Mutating a nanobody against a UPF0033 domain-containing protein

The target, a UPF0033 domain-containing protein: MATKVLDCKGLQCPQPRLKMTLESLSMKAGDILECVADCSTFETDVREWCRNSKKALLWFKNEANSTKRCQVRI

The starting nanobody (VHH): EVQLVESGGRLVRTGGSLRLSCAASGFTYDIVLFGWFRQAPGKEREVVAAIVLSFGETTHASFVKGRFTISRDNAKNTVYLQMNSLKPEDTAVYYCAALDHDHLHPSGEAYYWGQGTQVTVSS

In silico complex, binder last:
């Protein structure tokens, strides 16, 4: 099991979610993808992606300065 | 009708180069990601390279090791795979795949697939 972390602060939505899709193509089932972003629709984008692609959203949390972070199991 | 049409596959010698093209048509929504995949006889389909069109970010499989490059042109909906330093183990059917905006949100992540183009690398 490997964990990859994407720093997507400063990107406009839905760019962080698209980067997650791109990164997931090189990951194995069961690997963990973590992403941090500060754009307004990030939470909605990630939750819809996980639901539609059958990936498990492990957690989603808000941090300081409008920063949001999550982990998804691929 | 949605279509992805691969072209450029042919027989080449070891060490040779080849450029594959994929032209997309018939999409109602913008394409957001293109990928190249390959399948050798008796093996599972595997990702070779992918690109997100909105900001040009790419990924390449580790076995590519700098030999292949995915790119796009400024014309609509065309993506390329430049293949250099080809080896016999690169022999496979190469497929183009696309994800459009609709499959990103309401319909889930389902890729459209082309019919494939055969690449054969001889000794």
């Amino acid at each position: 099991m490997a964990t990859k972390v994407l720093d997507c602060k400063g990107l406009q939505c839905p760019q962080p979610r698209l980067k997650m899709t791109l990164e997931s193509l090189s990951m194995k089932a069961g690997d963990i993808l973590e992403c941090v972003a500060d754009c307004s629709t990030f939470e909605t984008d990630v939750r819809e992606w996980c639901r539609n692609s059958k990936k498990a959203l492990l957690w989603f949390k808000n941090e300081a300065n409008s920063t949001k972070r999550c982990q998804v199991r691929i | 009708e949605v279509q992805l049409v691969e072209s450029g596959g042919r027989l080449v010698r070891t060490g040779g180069s080849l450029r594959l093209s994929c032209a997309a048509s018939g999409f109602t929504y913008d394409i957001v990601l293109f990928g190249w995949f390959r399948q050798a006889p008796g093996k599972e389909r595997e990702v070779v390279a992918a690109i997100v069109l909105s900001f040009g970010e790419t990924t390449h499989a580790s076995f590519v090791k700098g030999r292949f490059t995915i790119s796009r042109d400024n014309a609509k909906n065309t993506v390329y795979l430049q293949m250099n330093s080809l080896k016999p183990e690169d022999t496979a059917v190469y497929y183009c795949a696309a994800l459009d905006h609709d499959h990103l949100h309401p319909s889930g992540e389902a890729y459209y697939w082309g019919q494939g183009t055969q690449v054969t690398v001889s000794s």

The site is mostly helical. It includes the target's nonpolar L18, L22, L25 and W49, charged R17, K19 and E23, and polar Q15, T21, S24, S26, N52 and S53, along with loop residues L11 and P14. Numbering runs sequentially along each chain, without an antibody scheme.

All structures and binding outcomes here are computational estimates, and none has been measured. Each variant is built on, and compared with, the best design so far. Initially that is the starting nanobody, which cannot be placed reliably on the target.

1. Does L33S+P106S make the binder bind the target better? Prediction: No, it binds worse. Small polar serines replace a leucine in CDR1 and a proline in CDR3, removing nonpolar surface and a backbone restraint. Neither design has a dependable pose, so contacts cannot explain the loss.

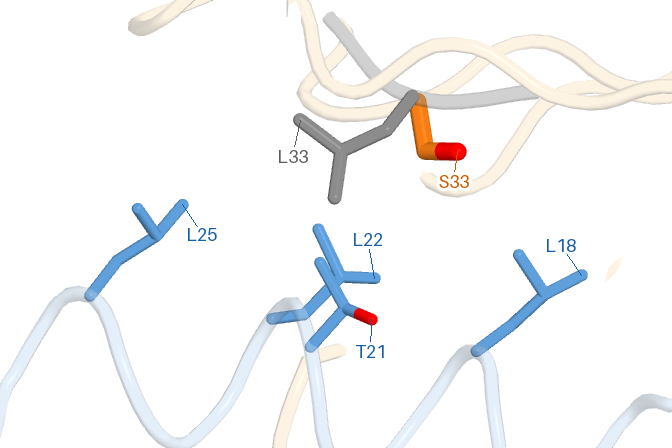
Binder mutation L33S, with the old side chain in gray, the new one in orange and target L18, T21, L22 and L25 in blue. The close-ups each come from a single predicted structure, whose polar contacts are dashed; the text goes by what most predictions agree on, which may be fewer bonds.

2. How does binding shift, if at all, with A50V+G108Y? Prediction: It shifts downward. Both mutations add bulk, in CDR2 and CDR3 respectively, and the second removes a flexible glycine. With the binding geometry unresolved, the cause is unknown.

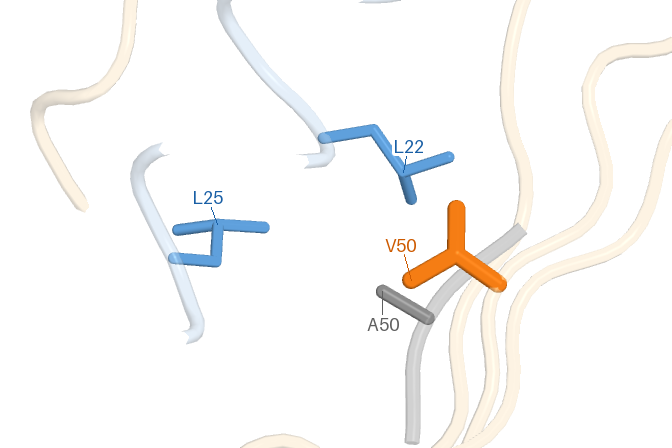
Binder mutation A50V with target L22 and L25.

3. Does F55S+L104I improve complementarity at the interface? Prediction: No, binding worsens. CDR2 loses an aromatic ring, and a CDR3 side chain now branches closer to the backbone. Either could matter, but there is no trustworthy pose to inspect.

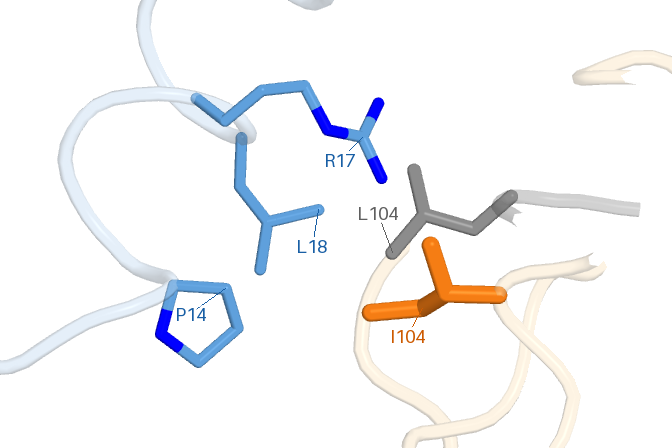
Binder mutation L104I with target P14, R17 and L18.

4. Does V32T+L99F help the nanobody bind? Prediction: No, binding stays about the same. Threonine brings a hydroxyl to CDR1 with little change in size, and phenylalanine brings a ring to CDR3. The placement remains uncertain, and neither mutation is kept.

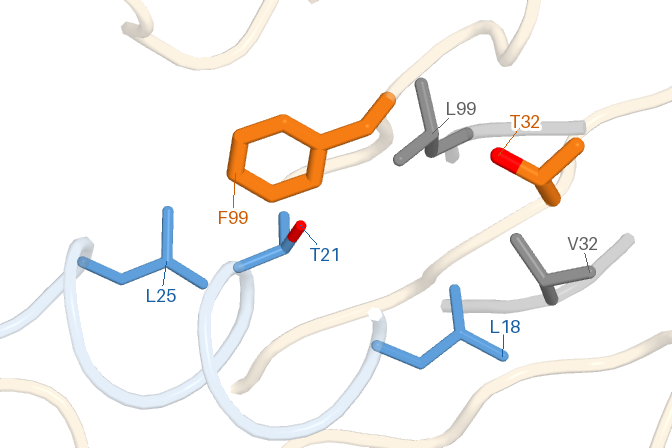
Binder mutations V32T+L99F with target L18, T21 and L25.

5. What happens to binding with G108D+E109F? Prediction: It goes down. The negative charge moves one place along CDR3, displacing glycine, and an aromatic ring takes its former position. No reliable contacts are available to account for the decline.

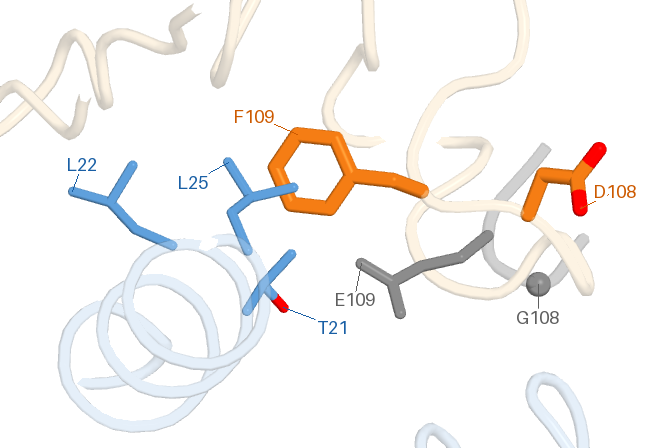
Binder mutations G108D+E109F with target T21, L22 and L25, the old binder overlaid on the new pose.

6. Does E57D+H105T give a better fit to the target? Prediction: No, binding is essentially unchanged. The acidic side chain in CDR2 shortens, and a CDR3 histidine becomes a smaller polar residue. Their partners on the target cannot be assigned, and the starting design stays.

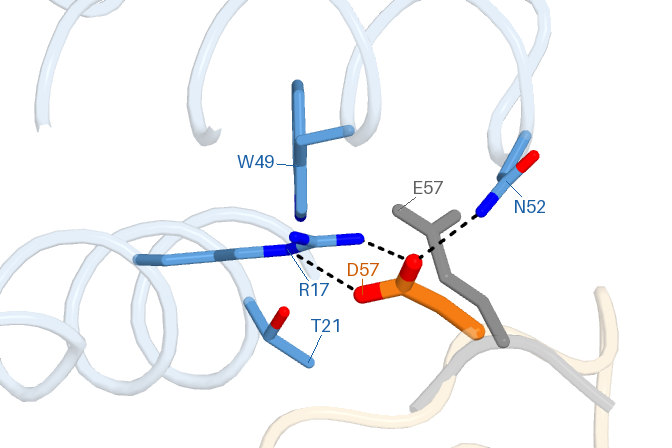
Binder mutation E57D with target R17, T21, W49 and N52, the old binder overlaid on the new pose.

7. Does E57Y+L104E+E109Y make a stronger binder? Prediction: No, binding stays about the same. This variant does adopt a defined pose. In CDR2, Y57 lies against target K19, L22 and E23 and hydrogen-bonds to that glutamate. In CDR3, Y109 hydrogen-bonds to target R17, while E104 finds no consistent partner. Plausible contacts alone do not ensure a predicted gain, and the mutations are dropped.

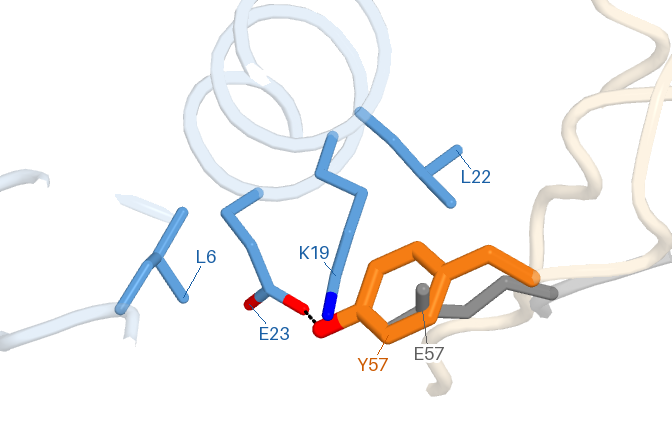
Binder mutation E57Y with target L6, K19, L22 and E23.

8. Which way, if either, does L53P+G108P move binding? Prediction: It shifts upward. The nanobody now has a defined pose, yet neither P53 in CDR2 nor P108 in CDR3 touches the target consistently. Proline restricts the backbone, so one or both may act indirectly by shaping a loop. This becomes the best design so far.

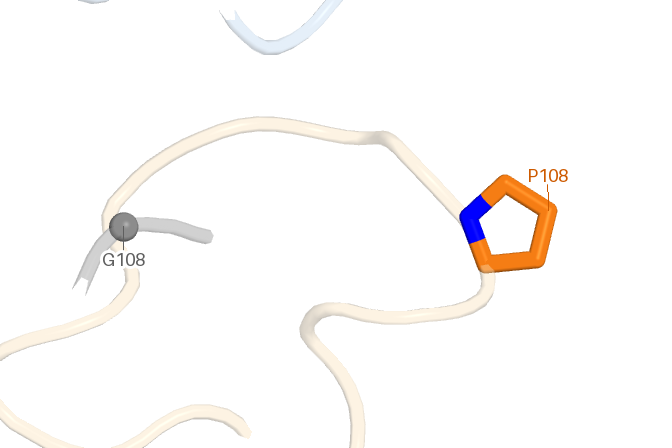
Binder mutation G108P, the old binder overlaid on the new pose, with no target residue near enough to draw.

9. Does V32S+F55Y improve the match between the surfaces? Prediction: No, binding worsens. Beforehand, binder V32 rests on target L18 and binder F55 on target Q15; afterward, the pose is uncertain. Serine may cover the leucine too poorly, or the tyrosine hydroxyl may be hard to accommodate, but the two effects cannot be separated.

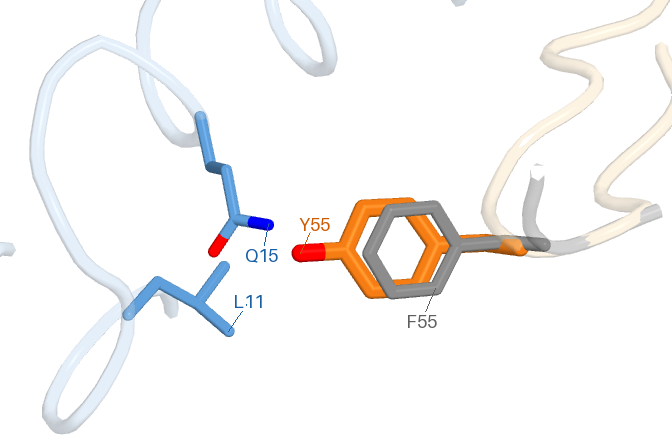
Binder mutation F55Y with target L11 and Q15, the variant overlaid on the earlier pose.

10. Does the nanobody bind better with T59V+L104W? Prediction: No, it binds about as well. In CDR2, V59 keeps threonine's packing with target L22 and S26 and adds target E23, but lacks the hydroxyl to hydrogen-bond to S26. Binder W104 keeps target P14 and R17 and reaches L18, while the backbone hydrogen bond to target T21 disappears. Added packing may offset the lost bonds. Neither mutation is kept.

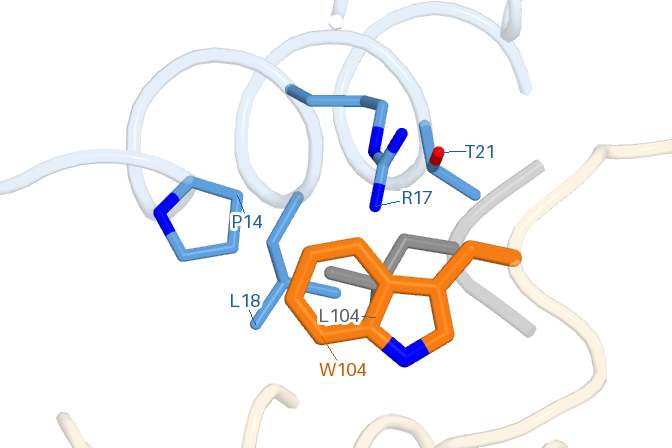
Binder mutation L104W with target P14, R17, L18 and T21.

11. How does binding respond to L104N+S107N? Prediction: It falls. In the best design so far, CDR3 residue L104 sits against target P14 and R17 and makes a backbone hydrogen bond to target T21, while binder S107 bonds to the backbone of target N52. The variant has no dependable pose. Asparagine may be too polar for the first role or the wrong shape for the second.

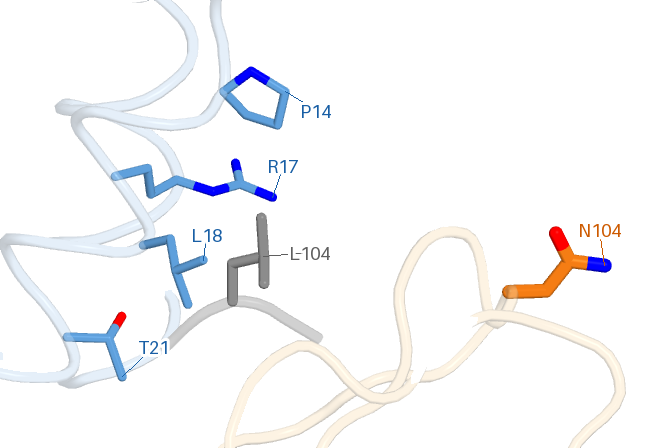
Binder mutation L104N with target P14, R17, L18 and T21, the variant overlaid on the earlier pose.

12. Is the interface more complementary with V32M+T59H? Prediction: No, binding weakens. Larger side chains replace binder V32, which meets target L18, and binder T59, which meets target L22 and hydrogen-bonds to S26. The variant cannot be positioned reliably, so a poor fit of the methionine or the histidine ring is only a possibility.

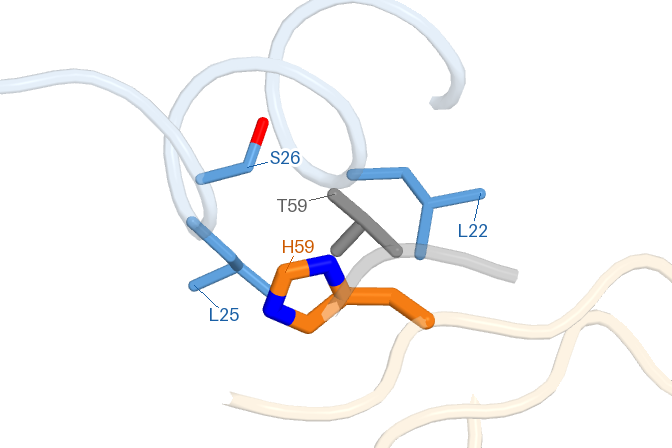
Binder mutation T59H with target L22, L25 and S26.

13. Does V52I+E57S+H105L strengthen binding? Prediction: Yes, binding goes up greatly. In CDR2, I52 retains valine's contacts with target L18 and L22 and adds K19. Binder S57 only grazes target K19 and L22, giving up glutamate's salt bridge to the first and packing with the second. Binder L105 meets target N52, where histidine also met W49, and binder L104 loses its packing with target R17 and its bond to T21. A better nonpolar fit may outweigh these losses, though the contacts do not explain so large a gain. All three mutations carry forward.

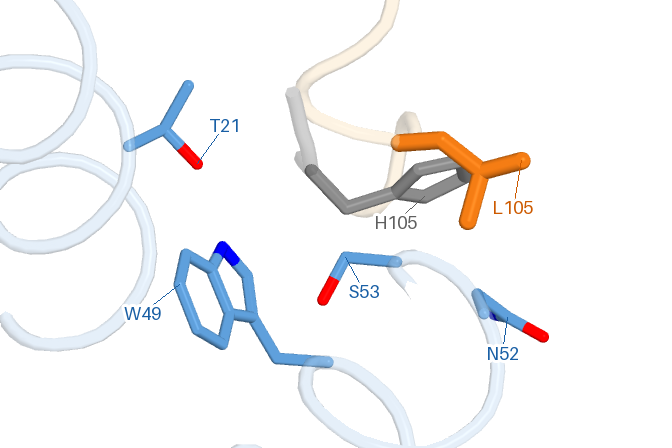
Binder mutation H105L with target T21, W49, N52 and S53.

14. How does binding shift, if at all, with V32Q+S54I? Prediction: It shifts upward. Binder Q32 lies against target L18, as valine does. In CDR2, I54 just brushes target Q15, whereas serine has no regular partner. The backbone hydrogen bond between binder L104 and target T21 returns, suggesting a subtle adjustment of the loops. Both mutations join the best design so far.

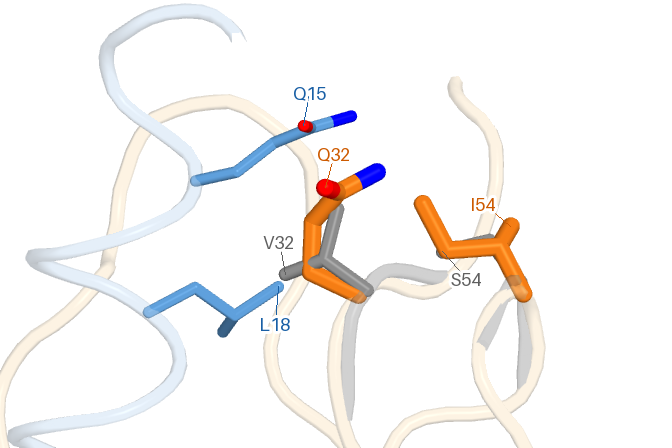
Binder mutations V32Q+S54I with target Q15 and L18.

15. Does Q32I+L105H improve complementarity? Prediction: No, binding worsens. Binder I32 still meets target L18. Binder L105, by now against target W49 and N52, gives way to a histidine against W49 and S53. Elsewhere, binder D102 gains a salt bridge to target R17, and binder L104 and P106 gain packing with target N52 and T21 respectively. However, binder L33 leaves target L18, and binder L104 loses its bond to target T21. These losses may matter more than the additions.

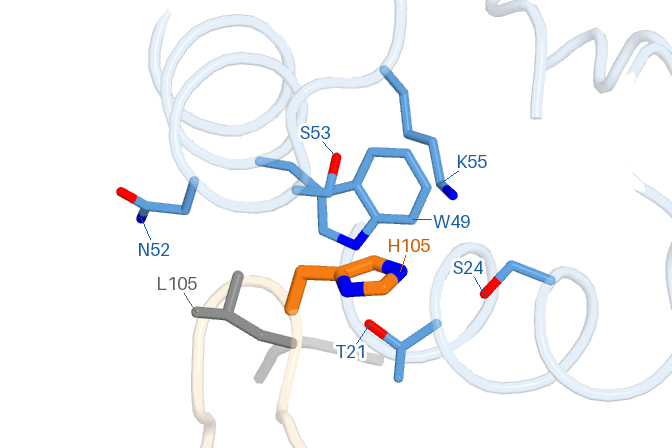
Binder mutation L105H with target residues including T21, W49, N52 and S53.

16. Does Q32I+P106S make the nanobody bind better? Prediction: No, it binds far worse. Binder residue 32 stays on target L18, but where binder P106 nestles against target W49 and S53, serine merely skims N52. The pose moves, bringing binder L104 onto target L18, and binder L105 (by a backbone hydrogen bond) and P108 onto target N52. Binder L33, F55 and L104 lose their respective links to target L18, K19 and T21. Proline's rigid, nonpolar ring probably suits the tryptophan, although Q32I may share responsibility.

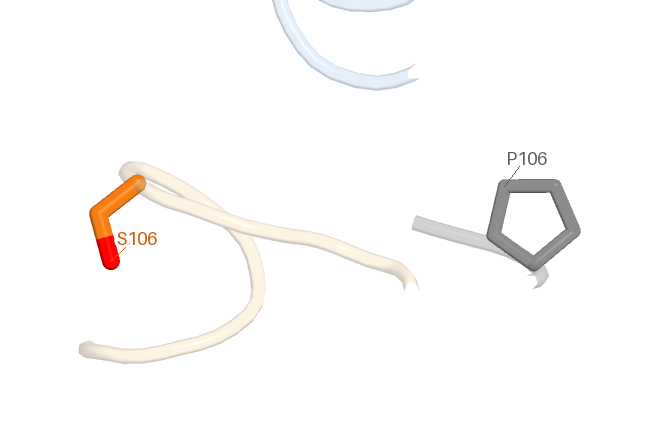
Binder mutation P106S, the old binder overlaid on the new pose, with no target residue near enough to draw.

17. What does I52L+P106V+Y111V do to binding? Prediction: It shifts sharply downward. Binder L52 keeps target L18 but loses K19 and L22. Binder V106 only brushes target N52, in place of proline's packing with W49 and S53, and V111 in CDR3 loses tyrosine's faint touch on target L25. The pose changes, separating binder Q32 and L33 from target L18 and binder F55 from target K19. Since all the replacements are nonpolar, shape appears to matter beyond hydrophobicity.

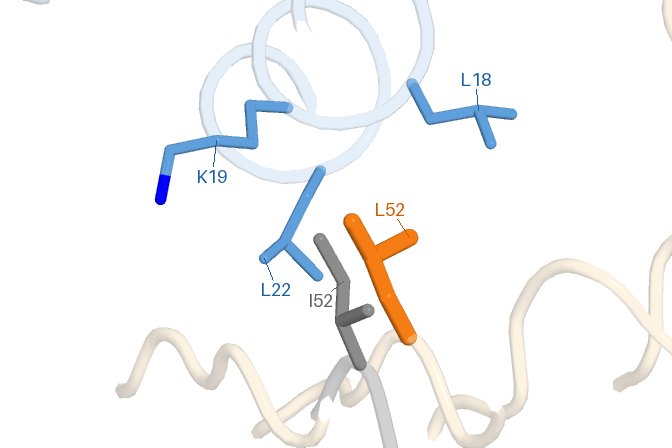
Binder mutation I52L with target L18, K19 and L22.

The best design overall is variant 14, which carries V32Q+V52I+L53P+S54I+E57S+H105L+G108P. It is predicted to bind far better than the start, with moderate confidence in the modelled interface.

Its sequence: EVQLVESGGRLVRTGGSLRLSCAASGFTYDIQLFGWFRQAPGKEREVVAAIIPIFGSTTHASFVKGRFTISRDNAKNTVYLQMNSLKPEDTAVYYCAALDHDHLLPSPEAYYWGQGTQVTVSS

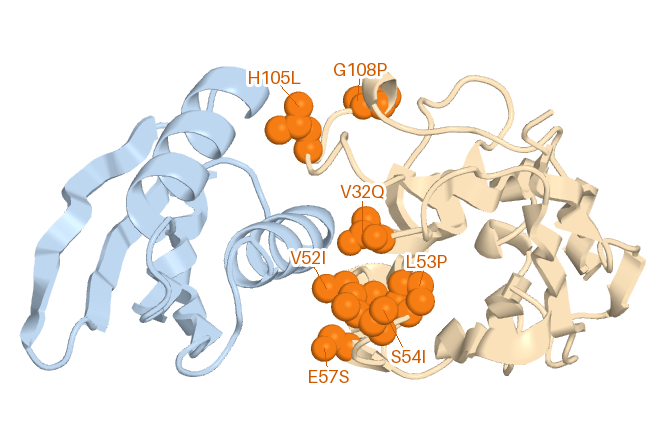
The whole final complex, with the target in pale blue, the binder in pale orange and side chains that differ from the start as orange spheres.

The predictions favor a binder that covers the target's L18, L22 and L25 with well-fitted aliphatic side chains. Binder L33 spans these leucines, I52 lies over target L18, K19 and L22, and framework V47 meets target L25. Around them, binder Q32 adjoins target L18, aromatic F55 covers target L11, Q15 and K19, and compact T59 hydrogen-bonds to target S26, although a variant with valine there holds level.

In CDR3, they favor leucine at 104, against target R17 with a backbone bond to T21, followed by leucine at 105 and proline at 106 against target W49. Prolines at binder positions 53 and 108 help as a pair, perhaps through loop shape. Salt bridges to target R17 or K19 appear dispensable.

The predictions discourage replacing binder P106 or F55, placing serine at binder position 32 or 33, or pulling binder L33 away from target L18, since every such variant is expected to bind worse. Because the mutations always come in groups, each preference for a single position remains an inference.